# Designing an antibody Fv against a PqqD family protein

The target is a PqqD family protein from Bacteriovoracales, possibly a single domain of it.

Target sequence: MKIDLNKDVVYFMDEETLVITDLNADAKAYRVSGSLAKFSYELFQGNSTFTKLSKKFKEDEVKQLKSFLKDLESLSILRLSESAD

Starting design: VH: QVQLVESGGGLIQPGGSLRLSCAASGFSIDYRYMSWVRQAPGKGLEWVSVIDYGDDSYYADSVKGRFTISRDNSKNTLYLQMNSLRAEDTAVYYCARWIYFLRVFFYWGQGTLVTVSS VL: QSALTQPPSASGSPGQSVTISCTGTSSDIGNSDYISWYQQHPGKAPKLMIYEVSKRPSGVPDRFSGSKSGNTASLTVSGLQAEDEADYYCSSAAGKGSYIVFGGGTKLTVL

The site combines a helical stretch of the target, from D60 to L75, with strand residues K28, A29, Y30 and V32. It offers charged side chains, including D60, K63, K66, K70 and D71, and a hydrophobic patch around Y30, F68, L72 and L75.

Binder residues are marked VH or VL, and numbering is sequential along each chain. Every structure and outcome here is a model's prediction, and none is an experimental measurement.

## Trial 1: Y to E at VH position 31

Predicted affinity declines from the starting design. VH Y31 lies against target K63, K66 and K70 and makes a backbone hydrogen bond with S67. The variant cannot be placed reliably. Although glutamate complements lysine in charge, the ring's broad surface may matter more.

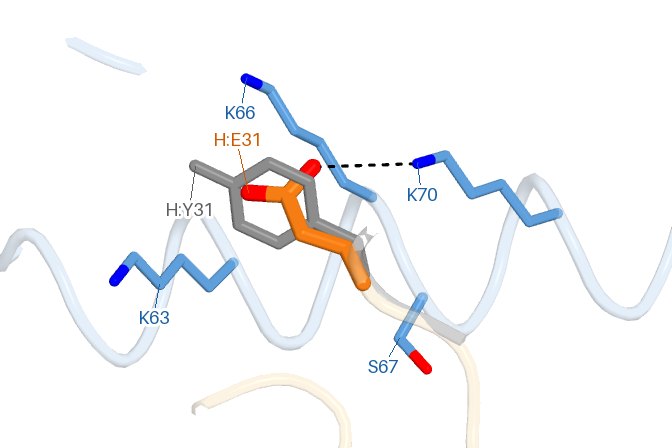
Y to E at VH position 31, with the old side chain gray, the new one orange, and target K63, K66, S67 and K70 blue. Dashes in these pictures mark polar contacts in a single prediction; only those that persist from model to model count as bonds in the text.

## Trial 2: S to R at VH position 28, Y to L at VH position 31

This pair is likely detrimental to binding. VH S28 only grazes target K70, and no dependable complex emerges after the changes. Leucine may cover the lysines poorly, or arginine may repel them.

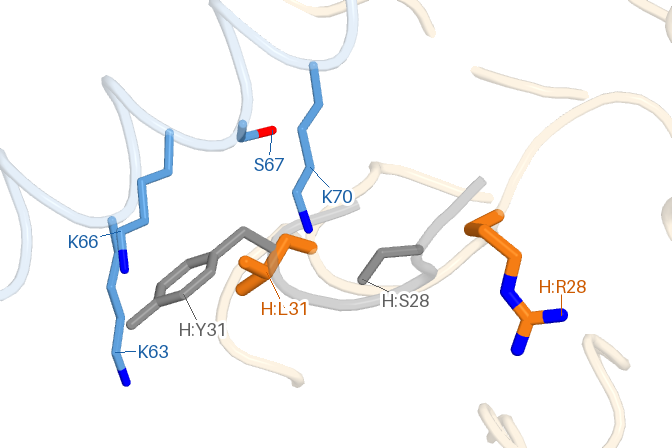
Y to L at VH position 31 and S to R at 28, with target K63, K66, S67 and K70.

## Trial 3: S to G at VH position 28, Y to L at VH position 100, K to Q at VL position 96

The variant is predicted to be less able to bind. Beforehand, VH S28 and Y100 brush target K70 and D71 respectively, while VL K96 makes no lasting contact. These sparse contacts do not explain why the binding mode becomes uncertain.

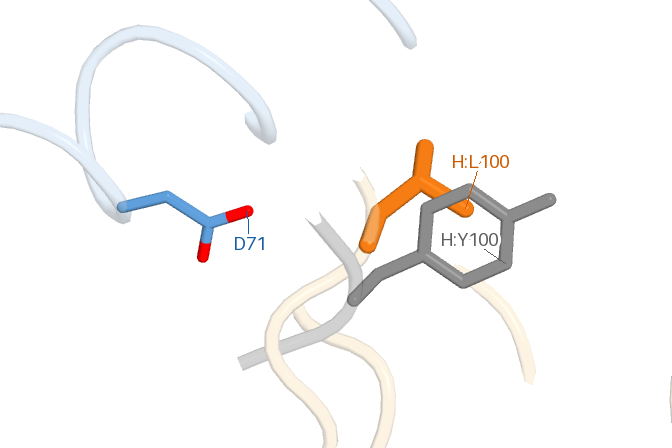
Y to L at VH position 100, with target D71.

## Trial 4: R to Y at VL position 56

Predicted affinity stays about level. A glancing contact with target K28 becomes packing and a backbone hydrogen bond. The added contact brings no clear benefit, so arginine stays.

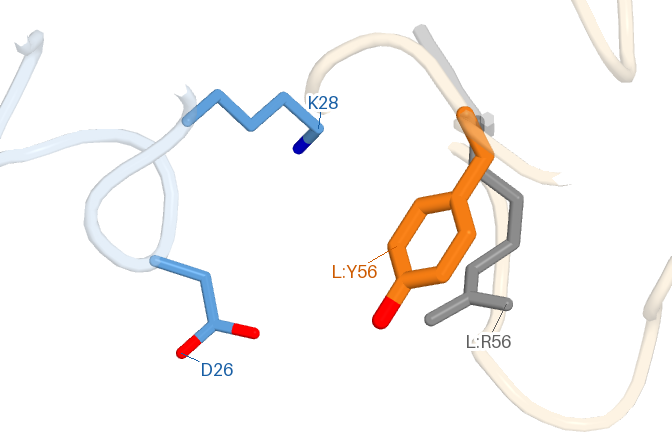
R to Y at VL position 56, with target D26 and K28.

## Trial 5: Y to G at VH position 31, K to S at VL position 96

These changes are expected to harm binding, and they leave the placement unresolved. Glycine removes the ring that covers the target's lysines, whereas VL K96 has no regular partner. Trial 1 makes the lost ring the likelier cause.

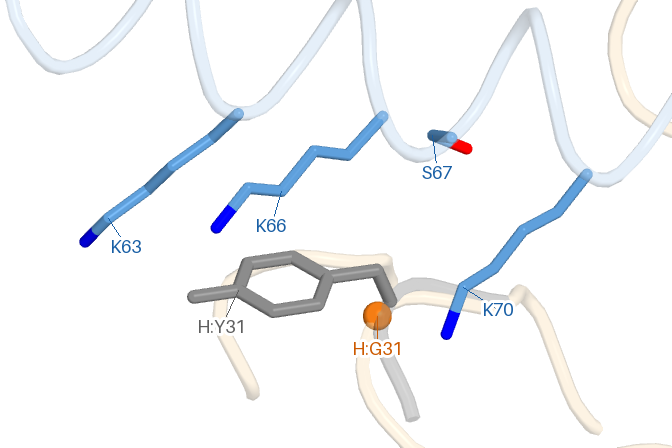
Y to G at VH position 31, overlaid on the earlier design's pose, with target K63, K66, S67 and K70.

## Trial 6: Y to E at VH position 31, Y to F at VH position 53, R to K at VH position 97

This variant is modelled as a weaker binder, with no trustworthy structure. VH Y53 originally hydrogen-bonds to target D60 and Q64, while VH R97 pairs with target D71 and bonds to S74 and the K70 backbone. Both polar networks are at risk, but glutamate at VH position 31 already hurts on its own.

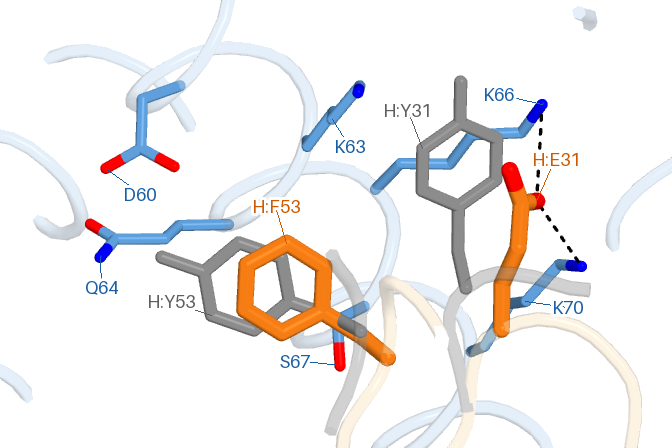
Y to F at VH position 53 and Y to E at 31, with target D60, K63, Q64, K66, S67 and K70.

## Trial 7: S to P at VL position 98

Computed affinity falls. VL S98 has no persistent target contact, yet the complex becomes uncertain. Proline restricts the backbone and may distort CDR-L3, or the starting binding mode may simply be easy to upset.

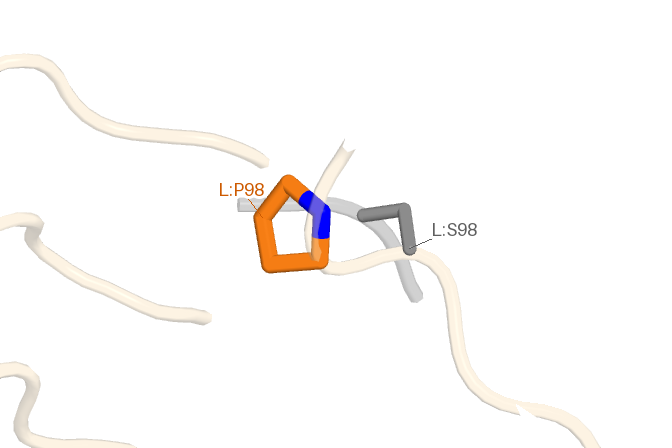
S to P at VL position 98, with no target residue near enough to draw.

## Trial 8: W to I at VH position 98

This change is predicted to be highly beneficial and gives the best design so far. VH W98 has no stable target contact, and isoleucine only skims target D71.

Elsewhere, VH R32 gains a hydrogen bond to target S74 and escapes a close approach to the like charge of target K70. VH R97 loses its salt bridge with target D71. The benefit therefore seems indirect: a smaller residue in CDR-H3 may let neighbouring side chains settle more favorably.

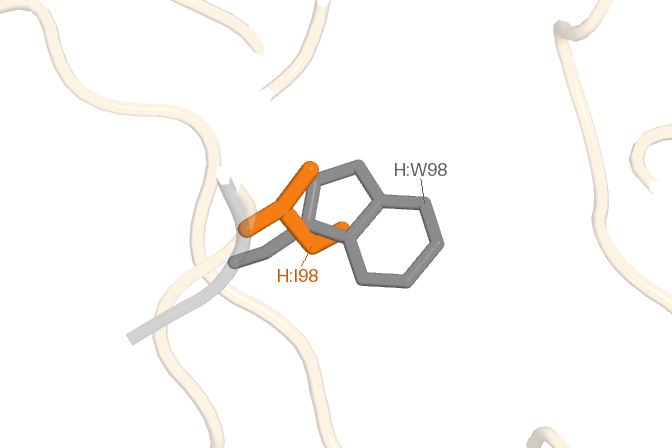
W to I at VH position 98, with no target residue near enough to draw.

## Trial 9: Y to E at VH position 53, R to Q at VL position 56

The pair is expected to leave the Fv far less able to bind than the best design so far. VL Q56 keeps the backbone hydrogen bond to target K28. VH E53 still meets target K63, Q64 and S67 but loses the hydrogen bonds to D60 and Q64, while VH R97 regains its bridge to target D71. Repulsion between glutamate and target D60 is a plausible cause, though it is not isolated.

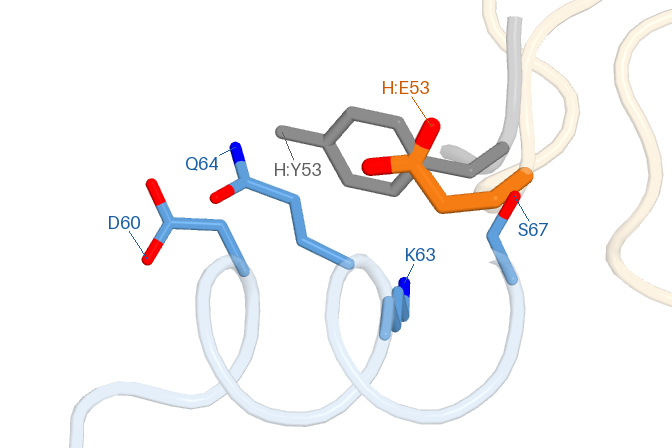
Y to E at VH position 53, with target D60, K63, Q64 and S67.

## Trial 10: F to Y at VH position 101

Predicted affinity drops sharply. VH F101 nestles among target Y30, F68, D71, L72 and L75, and with tyrosine no convincing complex is found. This mostly hydrophobic pocket probably lacks either room or a hydrogen-bond partner for the added hydroxyl.

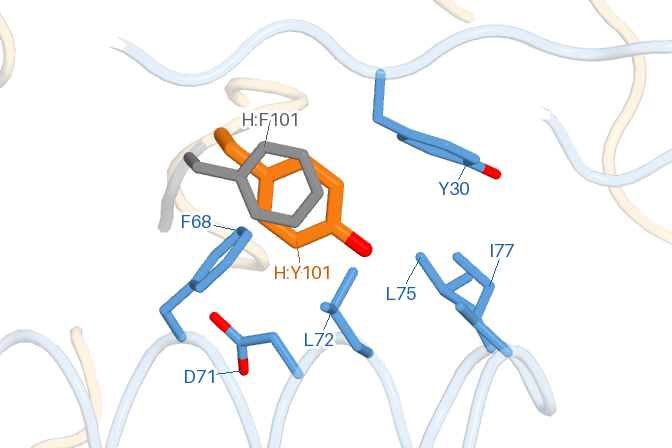
F to Y at VH position 101, with target Y30, F68, D71, L72, L75 and I77.

## Trial 11: S to G at VH position 28, Y to N at VH position 100, P to A at VL position 57

Together these are likely beneficial for binding, and all three are carried forward. VH G28 gives up a faint contact with target K70, VH N100 retains the backbone hydrogen bond to target D71, and VL A57 just reaches target K28.

In CDR-H1, VH D30 trades a backbone hydrogen bond for a salt bridge with target K70. VH R32 gains a bridge to target D71, and VH Y31 settles against target S67. Better charge pairing may explain the gain, but no single change can be credited.

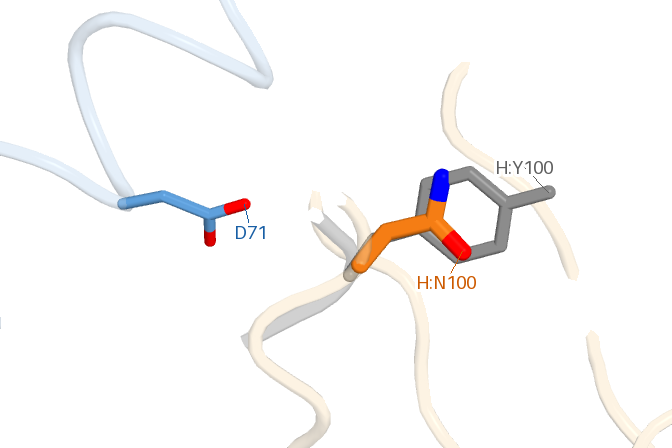
Y to N at VH position 100, with target D71.

## Trial 12: R to K at VH position 103, F to D at VH position 106

The variant is predicted to bind better and becomes the best design so far. Neither residue at VH position 103 holds a target contact. VH D106 gives up phenylalanine's packing against target L75, and VH Y31 loses its packing against target S67. These losses do not explain the improvement.

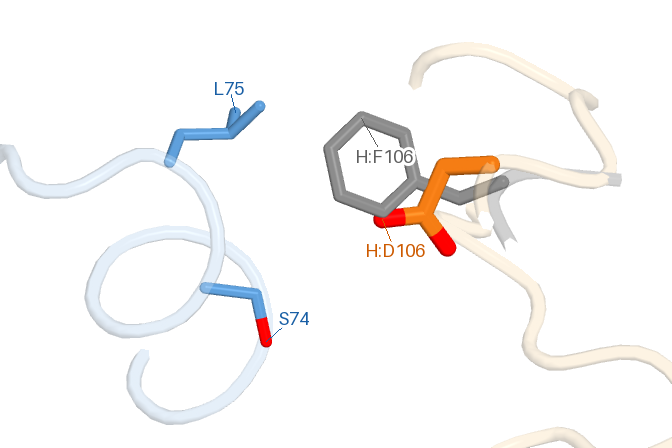
F to D at VH position 106, with target S74 and L75.

## Trial 13: R to Y at VH position 32

Computed affinity declines steeply, and the variant has no reliable placement. VH R32 rests against target K70, hydrogen-bonds to its backbone and to S74, and forms a salt bridge with D71. Neutral, rigid tyrosine probably cannot replace a charged group that donates several hydrogen bonds.

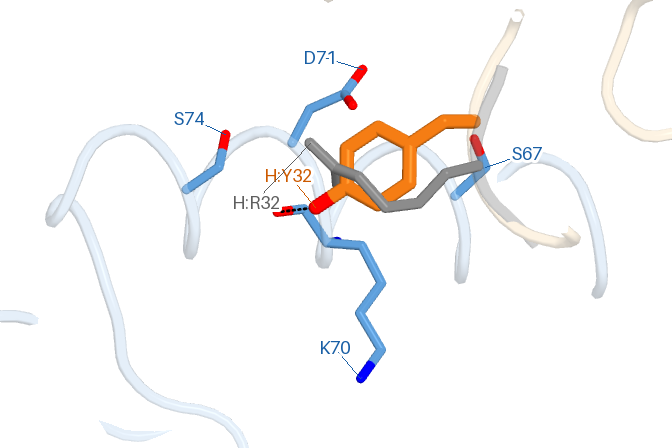
R to Y at VH position 32, with target S67, K70, D71 and S74.

## Trial 14: D to Y at VH position 30, Y to R at VH position 53

This pair is likely detrimental to binding. VH Y30 makes a backbone hydrogen bond to target K70 in place of the salt bridge. VH R53 gains a bridge to target D60 but lacks tyrosine's hydrogen bond to target Q64. The new charge pair apparently does not repay the losses, and either change could be responsible.

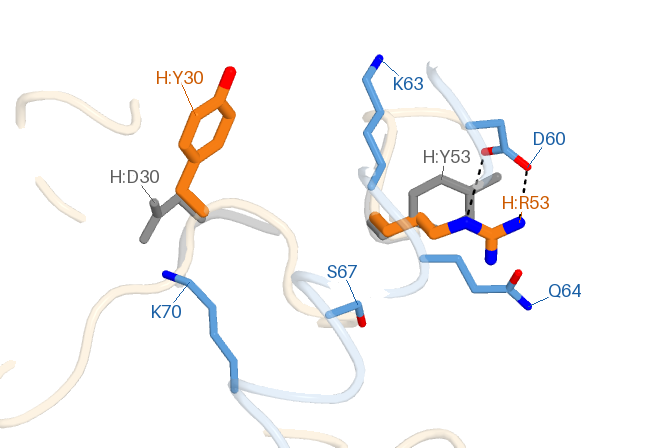
Y to R at VH position 53 and D to Y at 30, with target D60, K63, Q64, S67 and K70.

## Trial 15: Y to S at VH position 53, Y to L at VL position 51

The variant is predicted to bind about as well as the best design so far and is not kept. VH S53 retains only packing against target K63, and framework residue VL L51 loses contact with target Y30. A new hydrogen bond from VH Y31 to target K66 may compensate. Neither replaced tyrosine appears indispensable.

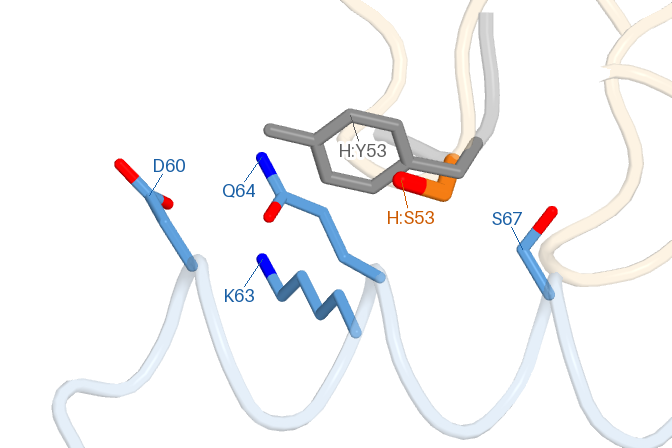
Y to S at VH position 53, with target D60, K63, Q64 and S67.

## Trial 16: Y to L at VH position 33

Predicted affinity is essentially unchanged, so tyrosine stays. Both side chains only brush target S67, suggesting a peripheral role. VH Y53 loses its hydrogen bond to target Q64 at no evident cost.

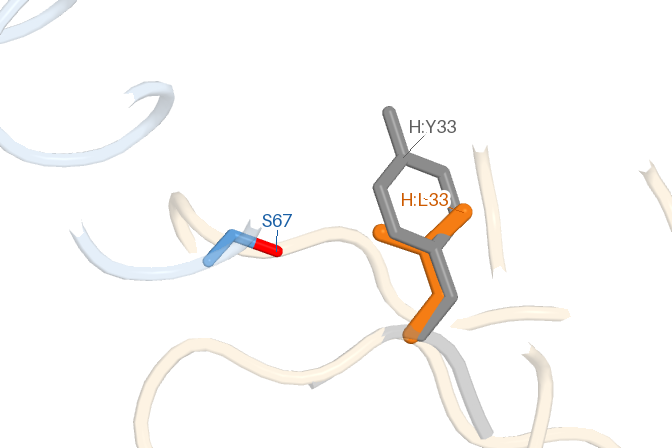
Y to L at VH position 33, with target S67.

## Trial 17: R to N at VH position 32, R to T at VH position 97, N to R at VH position 100

These changes are expected to be strongly detrimental to binding, and the complex is left unresolved. Beforehand, VH R32 engages target K70, D71 and S74, VH R97 grazes target S74, and VH N100 makes a backbone hydrogen bond with target D71. Given trial 13, losing VH R32 is the leading explanation, though the others may contribute.

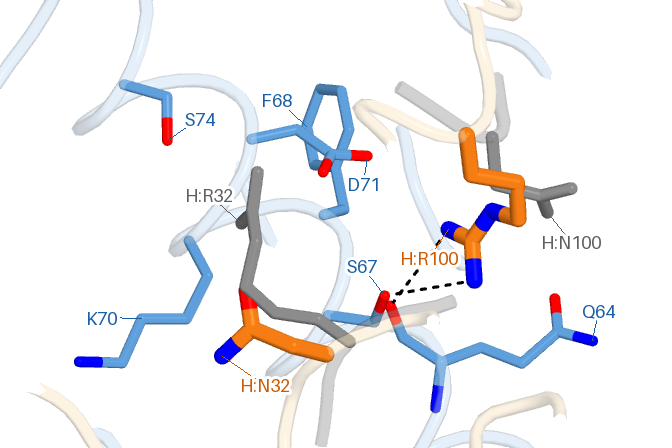
R to N at VH position 32 and N to R at 100, with target Q64, S67, F68, K70, D71 and S74.

## What this target wants from a binder

The overall best design comes from trial 12. It carries VH G28, I98, N100, K103 and D106 with VL A57. Its interface is confidently modelled, and it is predicted to bind far better than the start.

Final design: VH: QVQLVESGGGLIQPGGSLRLSCAASGFGIDYRYMSWVRQAPGKGLEWVSVIDYGDDSYYADSVKGRFTISRDNSKNTLYLQMNSLRAEDTAVYYCARIINFLKVFDYWGQGTLVTVSS VL: QSALTQPPSASGSPGQSVTISCTGTSSDIGNSDYISWYQQHPGKAPKLMIYEVSKRASGVPDRFSGSKSGNTASLTVSGLQAEDEADYYCSSAAGKGSYIVFGGGTKLTVL

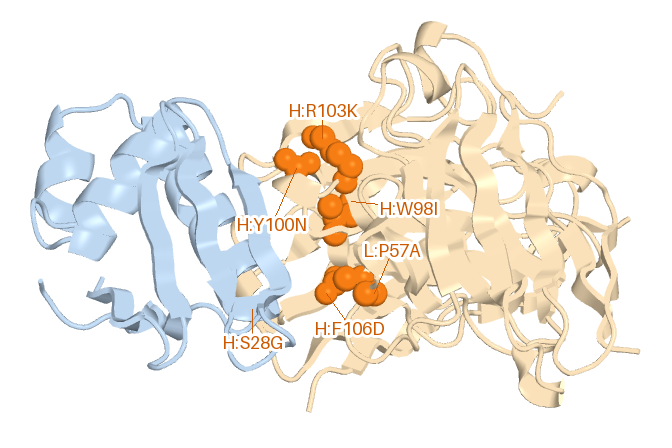
The final complex, with the target pale blue, the binder pale orange, and side chains that differ from the start as orange spheres.

The predictions favor arginine at VH position 32, engaging target K70, D71 and S74, and phenylalanine at VH position 101, filling the hydrophobic patch with VH L102 alongside. They also favor tyrosine at VH position 31 across the target's lysines. VH D30 pairs with target K70 and VH I99 lies against target D71, though neither is tested alone.

Behind these contacts, isoleucine is strongly preferred to tryptophan at VH position 98. Asparagine preserves the backbone bond at VH position 100, while VH positions 33 and 53 and VL positions 51 and 56 allow some variation.

The predictions argue against tyrosine at VH position 32 or 101, glutamate at VH position 31, and proline at VL position 98. Less certainly, because the evidence comes from paired changes, they also disfavor a charged side chain at VH position 53.